Antibody variants against a RelE/StbE family toxin

The target is a bacterial addiction module toxin of the RelE/StbE family: MNRDIVWTTQFKKDYKLALKRHLNIDLLDDIIRALSRGETLPEKNKDHALSGDWIGHRECHIQPDWLLVYRIEDDVLVLTLARTGTHSDLFGK

The starting antibody Fv, numbered sequentially along each chain, is: VH: EVQLVQSGAEVKKPGSSVKVSCKASGYTFSNAYFSWVRQAPGQGLEWMGEILPFLGTTYYAQKFQGRVTITADESTSTAYMELSSLRSEDTAVYYCARLSNQKKKLFEYWGQGTLVTVSS VL: NFMLTQPHSVSESPGKTVTISCTRSSGKISSKTVQWYQQRPGSAPTTVIYRNGKRASGVPDRFSGSIDSSSNSASLTISGLKTEDEADYYCQSVDSSTGSDVFGGGTKLTVL

Backbone model:
């Protein structure tokens, strides 16, 4: 039983950029699938809650400098994909 | 309301291929996984694979790897499952299924099933 | 790869309680969520329990699901049995190593 997925406009742009950079998109897609199924991610993905401007969102590592920012609303079974990219891309400066 | 309507029953010869369709209506097609599950006569449920239409990503059961192809057409809101090199043991009812969120309510939808008979 | 083993059949009288087990052969049952499906003869399956213990929309509260880590199993419990509960029941989980869904062999529930 999977969560419905919401794709933000910015996530769609981030995903296209990941494709252009020739990142191993299968890794991102596998994590999206695991999250949509309600699975707990392995320790290596360093999944954790965010704060500040990103309160209510979580972040995990697809690879050391490749992040996924997402939100879960379990009352309506929705997975919102907010951002993906490097620390610099997402939080830079 | 979401409904999954599958194509009609088929009779096939060994060695041929079958392509079963699953048309979704009443909801956003691209936002959920569509799974294919089969059931041989008198037997249990067997997962074949799934697709997320927006990404085009597919996952296949190892048993069917190389014989199954799952696709989706967003313009018609239709998922497809094609099984090649058919054998008599592929005789089964083939189901498509998806989870749908109807704003504060959770529904799972299954197609009505498509009987595929493989006989010599 | 792992298997989910269910009893072939169970039976019980109306008004009583039945429990259907689903035992995982390798790896921990708690590592992935367990779903339960009901299938009446001639019909497509329907979800009754998802994510171990949550009832799907429209499912009576006499249906419940649980996980037992010590026996490495999931259970579907139906209290206050009714004749309409007579069906085949399947558990399902995920094999993360292959990305496959795995179904149990199914249990025929007879309400006598």
């Amino acid at each position: 039983m999977n969560r419905d997925i919401v794709w933000t406009t910015q996530f769609k742009k981030d995903y296209k950029l990941a494709l252009k950079r020739h990142l191993n998109i299968d890794l991102l897609d596998d994590i999206i699938r695991a999250l949509s199924r309600g699975e707990t991610l392995p320790e290596k993905n360093k999944d954790h809650a965010l704060s500040g401007d990103w309160i209510g969102h979580r972040e995990c590592h697809i690879q050391p400098d490749w992040l996924l920012v997402y939100r879960i609303e379990d009352d309506v079974l929705v997975l919102t994909l907010a951002r993906t990219g490097t620390h610099s891309d997402l939080f830079g400066k | 309301e979401v409904q999954l309507v599958q194509s009609g029953a088929e009779v096939k010869k060994p060695g041929s291929s079958v392509k079963v369709s699953c048309k979704a209506s009443g909801y956003t097609f691209s936002n959920a996984y569509f799974s294919w599950v089969r059931q041989a006569p008198g037997q249990g449920l067997e997962w074949m694979g799934e697709i997320l239409p927006f990404l085009g990503t597919t996952y296949y059961a190892q048993k069917f790897q190389g014989r199954v192809t799952i696709t989706a057409d967003e313009s018609t809101s239709t998922a497809y499952m094609e099984l090649s090199s058919l054998r008599s043991e592929d005789t089964a009812v083939y189901y498509c299924a998806r989870l749908s969120n109807q704003k504060k309510k959770l529904f799972e939808y299954w197609g009505q099933g498509t009987l595929v008979t493989v006989s010599s | 790869n792992f298997m989910l083993t269910q009893p072939h059949s169970v039976s019980e009288s109306p008004g009583k309680t039945v429990t259907i087990s689903c035992t995982r052969s390798s790896g921990k049952i708690s590592s992935k969520t367990v779903q339960w499906y009901q299938q009446r003869p001639g019909s497509a399956p329907t979800t009754v329990i998802y994510r171990n213990g949550k009832r799907a929309s429209g499912v009576p509260d006499r249906f419940s699901g649980s996980i037992d880590s010590s026996s490495n199993s999931a259970s579907l419990t139906i209290s206050g049995l009714k004749t309409e509960d007579e069906a085949d029941y399947y558990c399902q989980s995920v094999d993360s190593s292959t990305g496959s869904d795995v179904f149990g062999g199914g249990t025929k529930l007879t309400v006598l």

All structures and binding effects here are computed predictions, not experimental measurements.

The starting design is the first reference. Heavy Y33E replaces a CDR-H1 tyrosine that rests against target Asn2 and Arg33. In silico, the mutation should lower affinity. The variant has no reliable pose, so its contacts are unknown, but a negative charge apparently cannot replace the ring's packing, even beside an arginine.

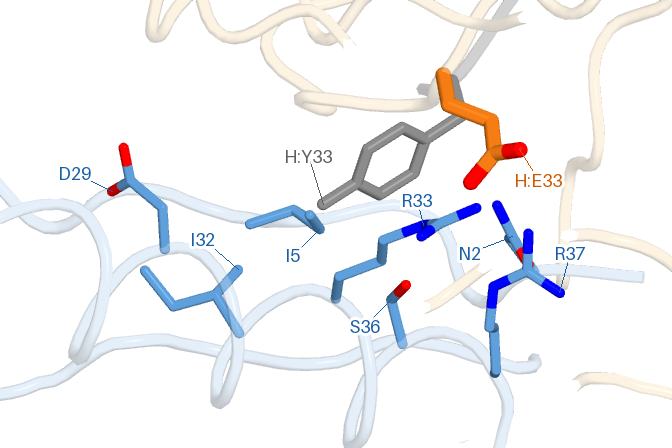
Heavy Y33E overlaid on the reference pose near target Asn2 and Arg33, with the old side chain gray, the new one orange and target residues blue. The close-ups each come from a single predicted structure, whose polar contacts are dashed; the discussion ignores those that don't recur across predictions.

Light D101T changes a CDR-L3 aspartate that forms a salt bridge with target Arg37. With this mutation, the antibody is predicted to bind worse. The model cannot place the variant with confidence; the likely cost is the charge pairing, which neutral threonine cannot supply.

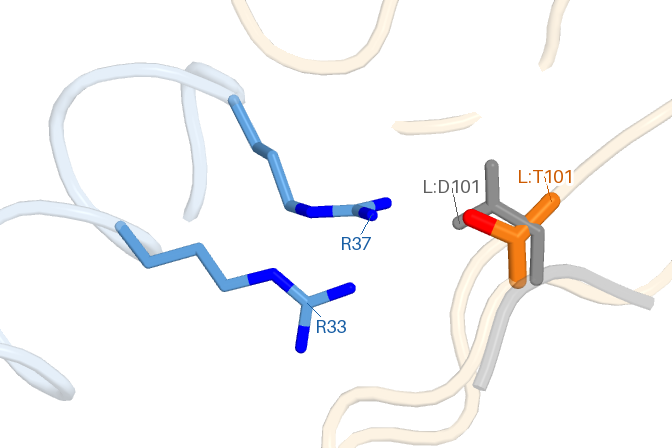
Light D101T overlaid on the reference pose, with target Arg33 and Arg37.

Heavy N31E alters a CDR-H1 asparagine that packs against target Ile5, pairs with it backbone to backbone, and hydrogen-bonds to target Trp7. Next to the reference, the variant is expected to bind worse. No dependable pose emerges. A longer, charged side chain may fit poorly beside these two hydrophobic residues.

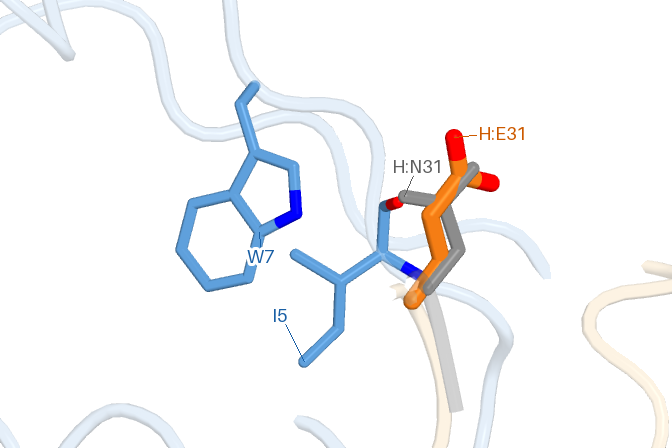
Heavy N31E overlaid on the reference pose, with target Ile5 and Trp7.

Heavy N101T replaces a CDR-H3 asparagine that touches and hydrogen-bonds to target Asp4 and Val76. The mutation probably leaves binding about as tight, by the model's estimate. Threonine keeps the bond to the Val76 backbone and lies against target Val76 and Leu77, so the new packing may offset losing Asp4. The reference stays unchanged.

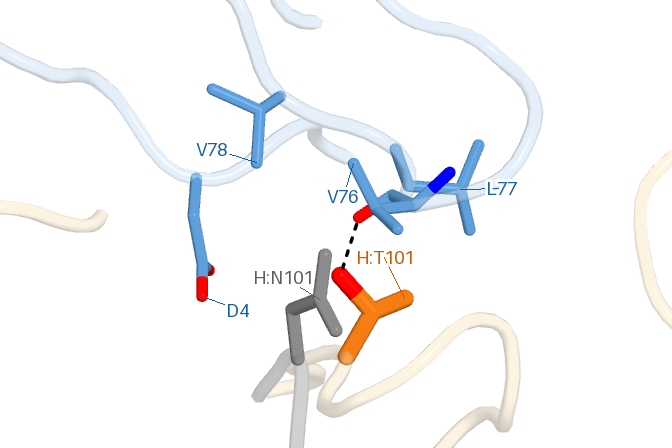
Heavy N101T with target Asp4, Val76 and Leu77.

Heavy K104G removes a CDR-H3 side chain that leans on target Val76. In the model, this makes the antibody far less sticky toward the target. Without a trustworthy pose the cause is uncertain, though glycine may leave this version of the loop too loose to hold its binding shape.

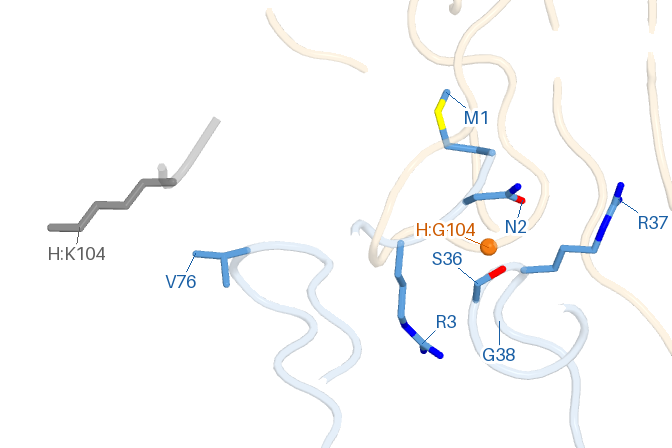
Heavy K104G overlaid on the reference pose, with target residues including Met1, Arg37 and Val76.

Light D101P puts proline in place of the aspartate paired with target Arg37. By computation, it should lower affinity. The binding pose is unresolved. Proline may distort the loop, but it shares with threonine the lack of a negative charge, which is the simpler explanation for both results.

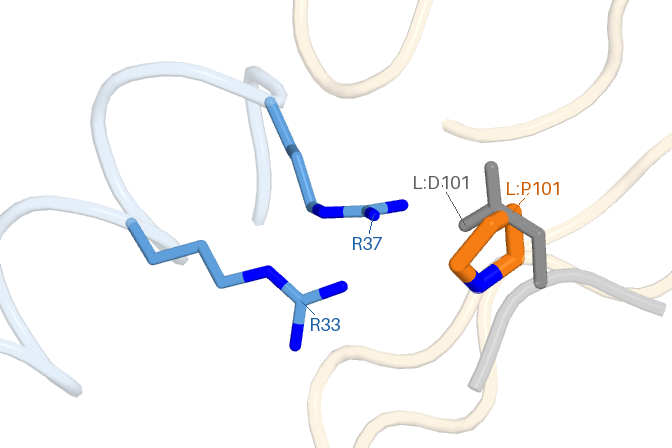
Light D101P overlaid on the reference pose, with target Arg33 and Arg37.

Heavy S100G trims a CDR-H3 serine that only grazes target Asp4. If it is made, the antibody is predicted to bind better, and this variant becomes the reference. Glycine makes no lasting target contact, but heavy Tyr27 now meets target Asp4, while light Gln35 leaves target Met1. The benefit seems indirect, perhaps through a backbone shape that glycine adopts more easily.

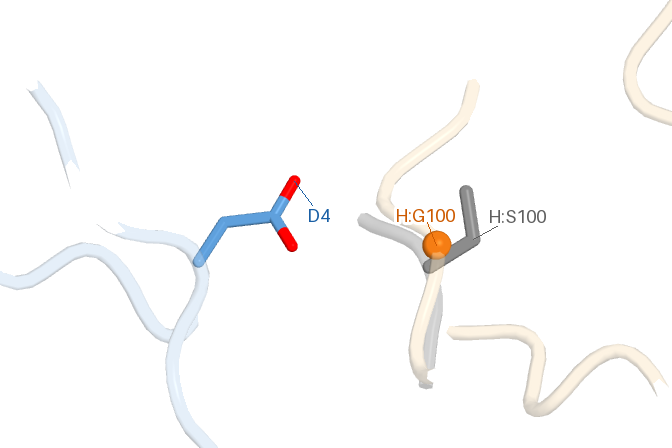
Heavy S100G with target Asp4.

Heavy L106P/F107K changes two CDR-H3 neighbors: Leu106 touches target Leu77, and Phe107 has no stable target contact. Compared with the reference, the variant binds better in the model, and both mutations are carried forward. Heavy Pro106 meets target Val76 and Leu77, heavy Lys107 finds no steady partner, and heavy Leu99 gains contact with target Asp4. Proline may stiffen the loop against this hydrophobic patch, but neither mutation can be credited alone.

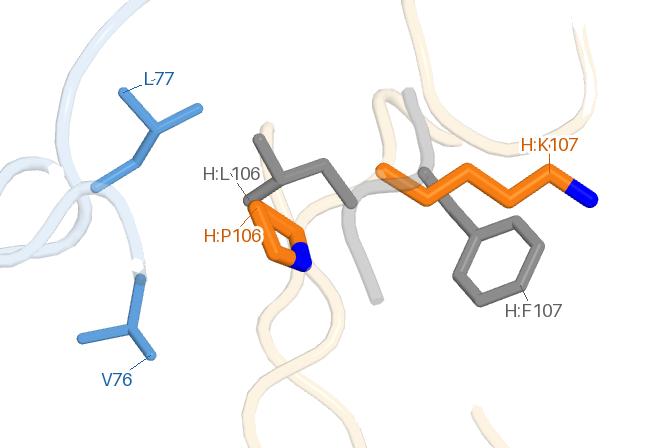
Heavy L106P/F107K with target Val76 and Leu77.

Heavy F54L replaces a CDR-H2 ring that lies against target Trp7, Lys12 and Tyr15. Predicted binding probably stays about as tight, so the reference is kept. Leucine touches target Ile5 and Trp7, and nearby hydrogen bonds shift: heavy Ser30 loses its bond to target Trp7, and heavy Tyr33 its bond to target Asp29, while heavy Tyr59 gains one to the Asp29 backbone. A smaller hydrophobic side chain seems able to compensate by packing differently.

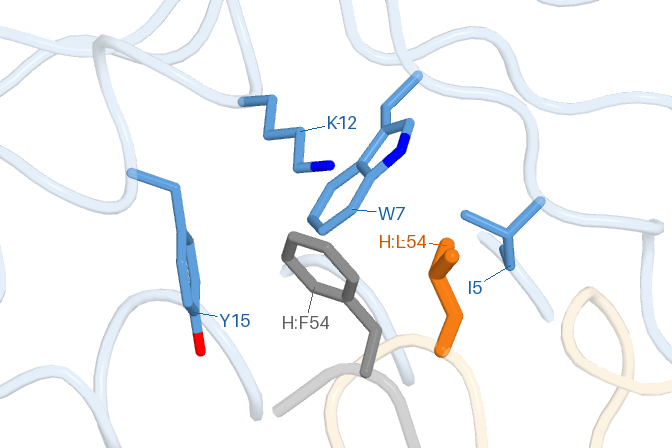
Heavy F54L with target Ile5, Trp7, Lys12 and Tyr15.

Heavy F54M/L55Y changes that same phenylalanine and the adjacent leucine, which contacts target Tyr15, Ile25 and Asp29. The pair renders the modelled antibody far less sticky. Heavy Met54 touches target Ile5 and Trp7, while heavy Tyr55 hydrogen-bonds to Trp7 and sits among target Trp7, Tyr15 and Ile32. The surrounding shifts resemble those with F54L, which casts suspicion on the bulky tyrosine, although neither mutation is tested alone.

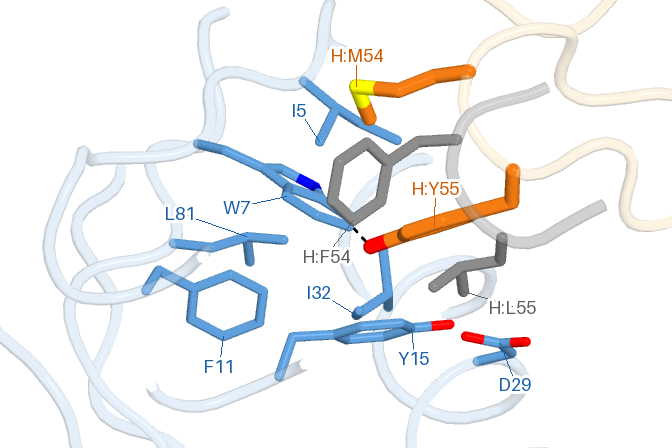
Heavy F54M/L55Y with target Ile5, Trp7, Tyr15, Asp29 and Ile32.

Heavy A32K/Y33E alters two CDR-H1 residues. Ala32 brushes target Asp4, while Tyr33 hydrogen-bonds to target Asp29 and to the backbone of target Arg33, against which it also packs. In silico, the pair should lower affinity sharply. No reliable pose is found. The result agrees with Y33E alone and suggests that the tyrosine matters, but the lysine's share is unknown.

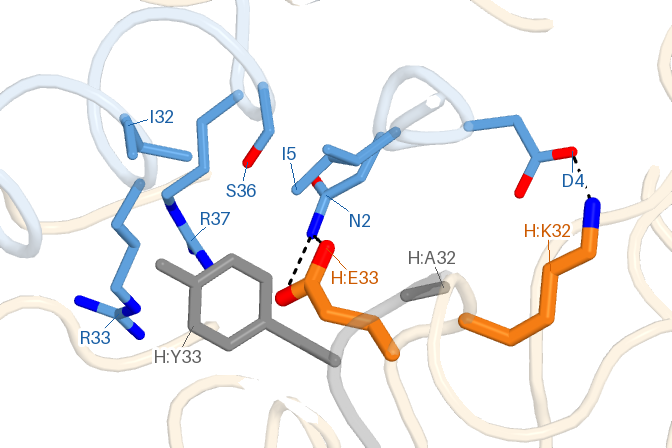
Heavy A32K/Y33E overlaid on the reference pose, with target Asn2, Asp4 and Arg33.

Heavy L99F enlarges a CDR-H3 leucine that lies along target Met1, Asn2, Arg3 and Asp4. With this change, the antibody is expected to bind about equally well, and the reference stands. Phenylalanine gives up Met1, keeps the others and reaches target Leu77, which looks like an even trade.

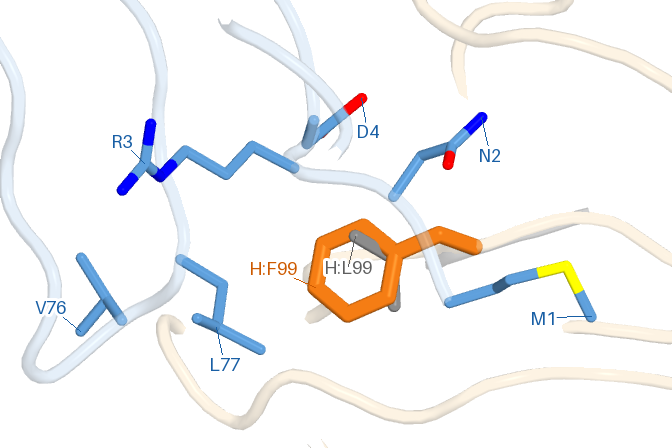
Heavy L99F with target Met1 through Asp4 and Leu77.

Light T33W replaces a CDR-L1 threonine in slight contact with target Arg37. Next to the reference, the variant is predicted to bind about as well, and it is not adopted. Tryptophan covers target Arg37 and Gly38, and light Arg51 reaches target Leu77. However, heavy Leu99 loses its packing against target Asn2, as does heavy Lys104 against target Val76, so gains on one chain may cancel losses on the other.

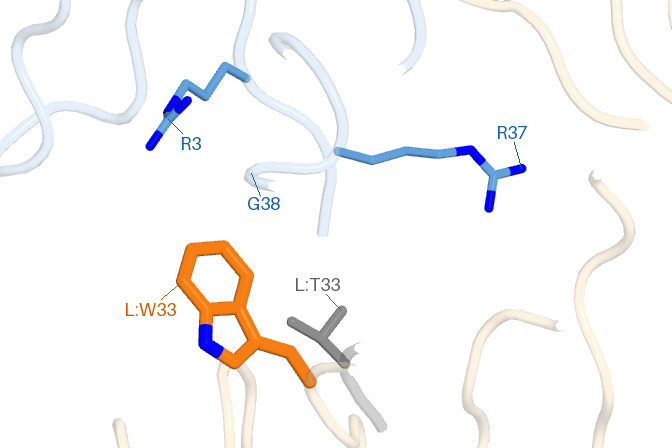
Light T33W with target Arg3, Arg37 and Gly38.

Heavy E108Y changes a CDR-H3 glutamate that just reaches target Met1. The model suggests that it probably leaves the antibody binding less tightly. Tyrosine packs against Met1, and heavy Tyr33 gains target Asn2. Yet heavy Ser30 and Tyr33 lose hydrogen bonds to target Trp7 and Asp29, respectively, and heavy Asn31 stops packing against target Ile5. The same losses are tolerated with F54L, so the contacts do not fully explain this result.

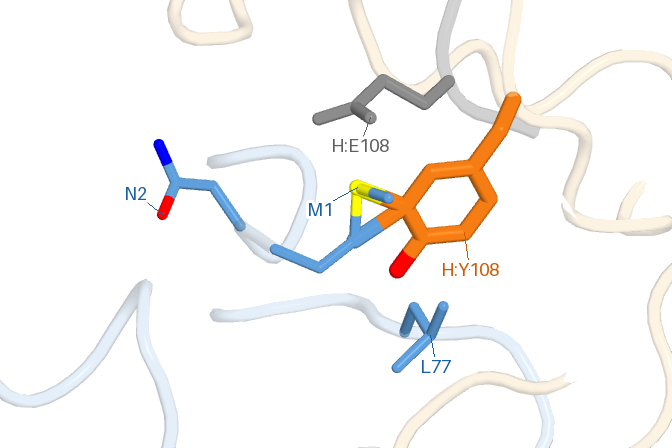
Heavy E108Y with target Met1, Asn2 and Leu77.

Heavy K104G, made in the current reference, removes the lysine side chain resting on target Val76. It renders the antibody far stickier in the model, and the variant becomes the reference. Glycine only skims target Val76 and Leu77. Elsewhere, heavy Tyr33 gains packing against target Asp29 and Ile32 and a hydrogen bond to the Asp29 backbone, while heavy Tyr59 loses a bond to Asp29 and heavy Leu99 leaves target Met1 and Arg3.

The same mutation has the opposite predicted effect in the starting design. The backgrounds differ only by heavy S100G/L106P/F107K, so the altered loop plausibly lets glycine's flexibility seat the antibody better.

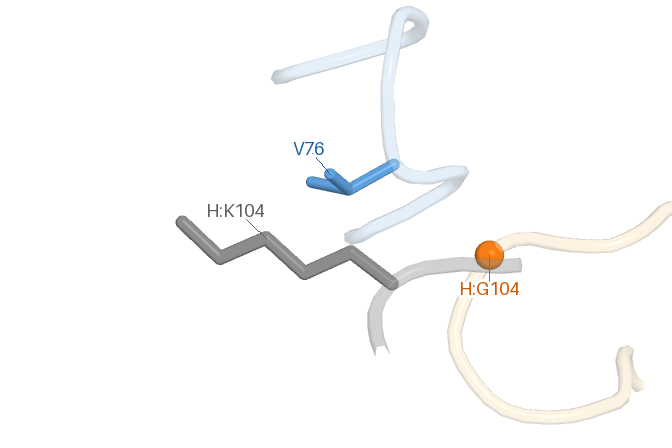
Heavy K104G with target Val76.

Heavy K107R replaces a CDR-H3 lysine that lightly touches target Met1. In silico, it should not appreciably alter affinity, and the lysine is retained. Arginine makes the same marginal contact and keeps the positive charge, which likely explains the similarity.

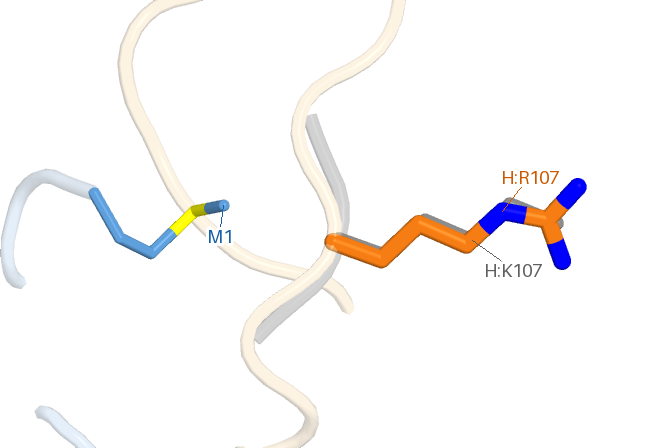
Heavy K107R with target Met1.

Heavy F54L/K107Q changes both the ring against target Trp7, Lys12 and Tyr15 and the lysine near target Met1. If both mutations are made, the antibody is predicted to bind worse. Leucine again touches target Ile5 and Trp7, and glutamine scarcely reaches Met1. Gains include a salt bridge between light Lys32 and target Glu39, but heavy Ser30 loses its bond to target Trp7, and heavy Tyr33 loses target Ile32 and its bond to the target Asp29 backbone. Loosening around that tyrosine may be the cost. Either mutation could be responsible, since F54L is tested alone only in an earlier reference.

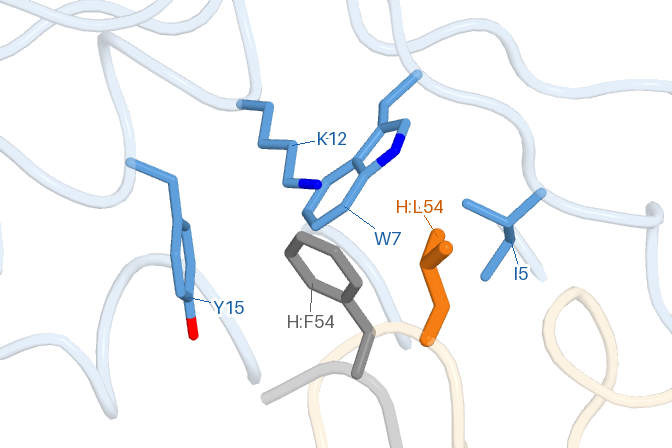
Heavy F54L with target Ile5, Trp7, Lys12 and Tyr15.

The best design overall carries heavy S100G/K104G/L106P/F107K and is predicted to bind far better than the start, with a confidently modelled interface: VH: EVQLVQSGAEVKKPGSSVKVSCKASGYTFSNAYFSWVRQAPGQGLEWMGEILPFLGTTYYAQKFQGRVTITADESTSTAYMELSSLRSEDTAVYYCARLGNQKGKPKEYWGQGTLVTVSS VL: NFMLTQPHSVSESPGKTVTISCTRSSGKISSKTVQWYQQRPGSAPTTVIYRNGKRASGVPDRFSGSIDSSSNSASLTISGLKTEDEADYYCQSVDSSTGSDVFGGGTKLTVL

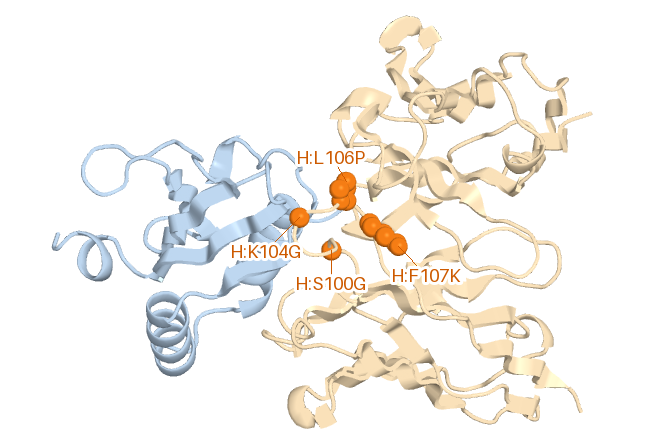
The whole final complex, with the target pale blue, the antibody pale orange and side chains that differ from the start as orange spheres.

Against this target, the predictions favor tyrosine at heavy 33, able both to pack and to hydrogen-bond along the helical surface at target Asp29, Ile32 and Arg33. They also favor acidic partners for the target's arginines: light Asp101 pairs with target Arg37, and heavy Glu50, which is not varied, pairs with Arg33 and Arg37. Around target Ile5, Trp7 and Tyr15, the preferred arrangement is neutral heavy Asn31 alongside hydrophobic heavy Leu52, Phe54 and Leu55.

CDR-H3 holds the target's N-terminal stretch and Leu77 through heavy Arg98, which pairs with target Asp4, and heavy Leu99, Asn101 and Pro106. Loop shape appears to count for more than bulk here. The predictions favor glycine at heavy 100, proline at 106 together with lysine or arginine at 107, and glycine at 104 only in that altered loop. They disfavor glutamate at heavy 31 or 33, loss of the charge at light 101, tyrosine at heavy 108, and the heavy pairs F54M/L55Y and F54L/K107Q, while larger aromatic side chains at heavy 99 or light 33 bring no predicted gain.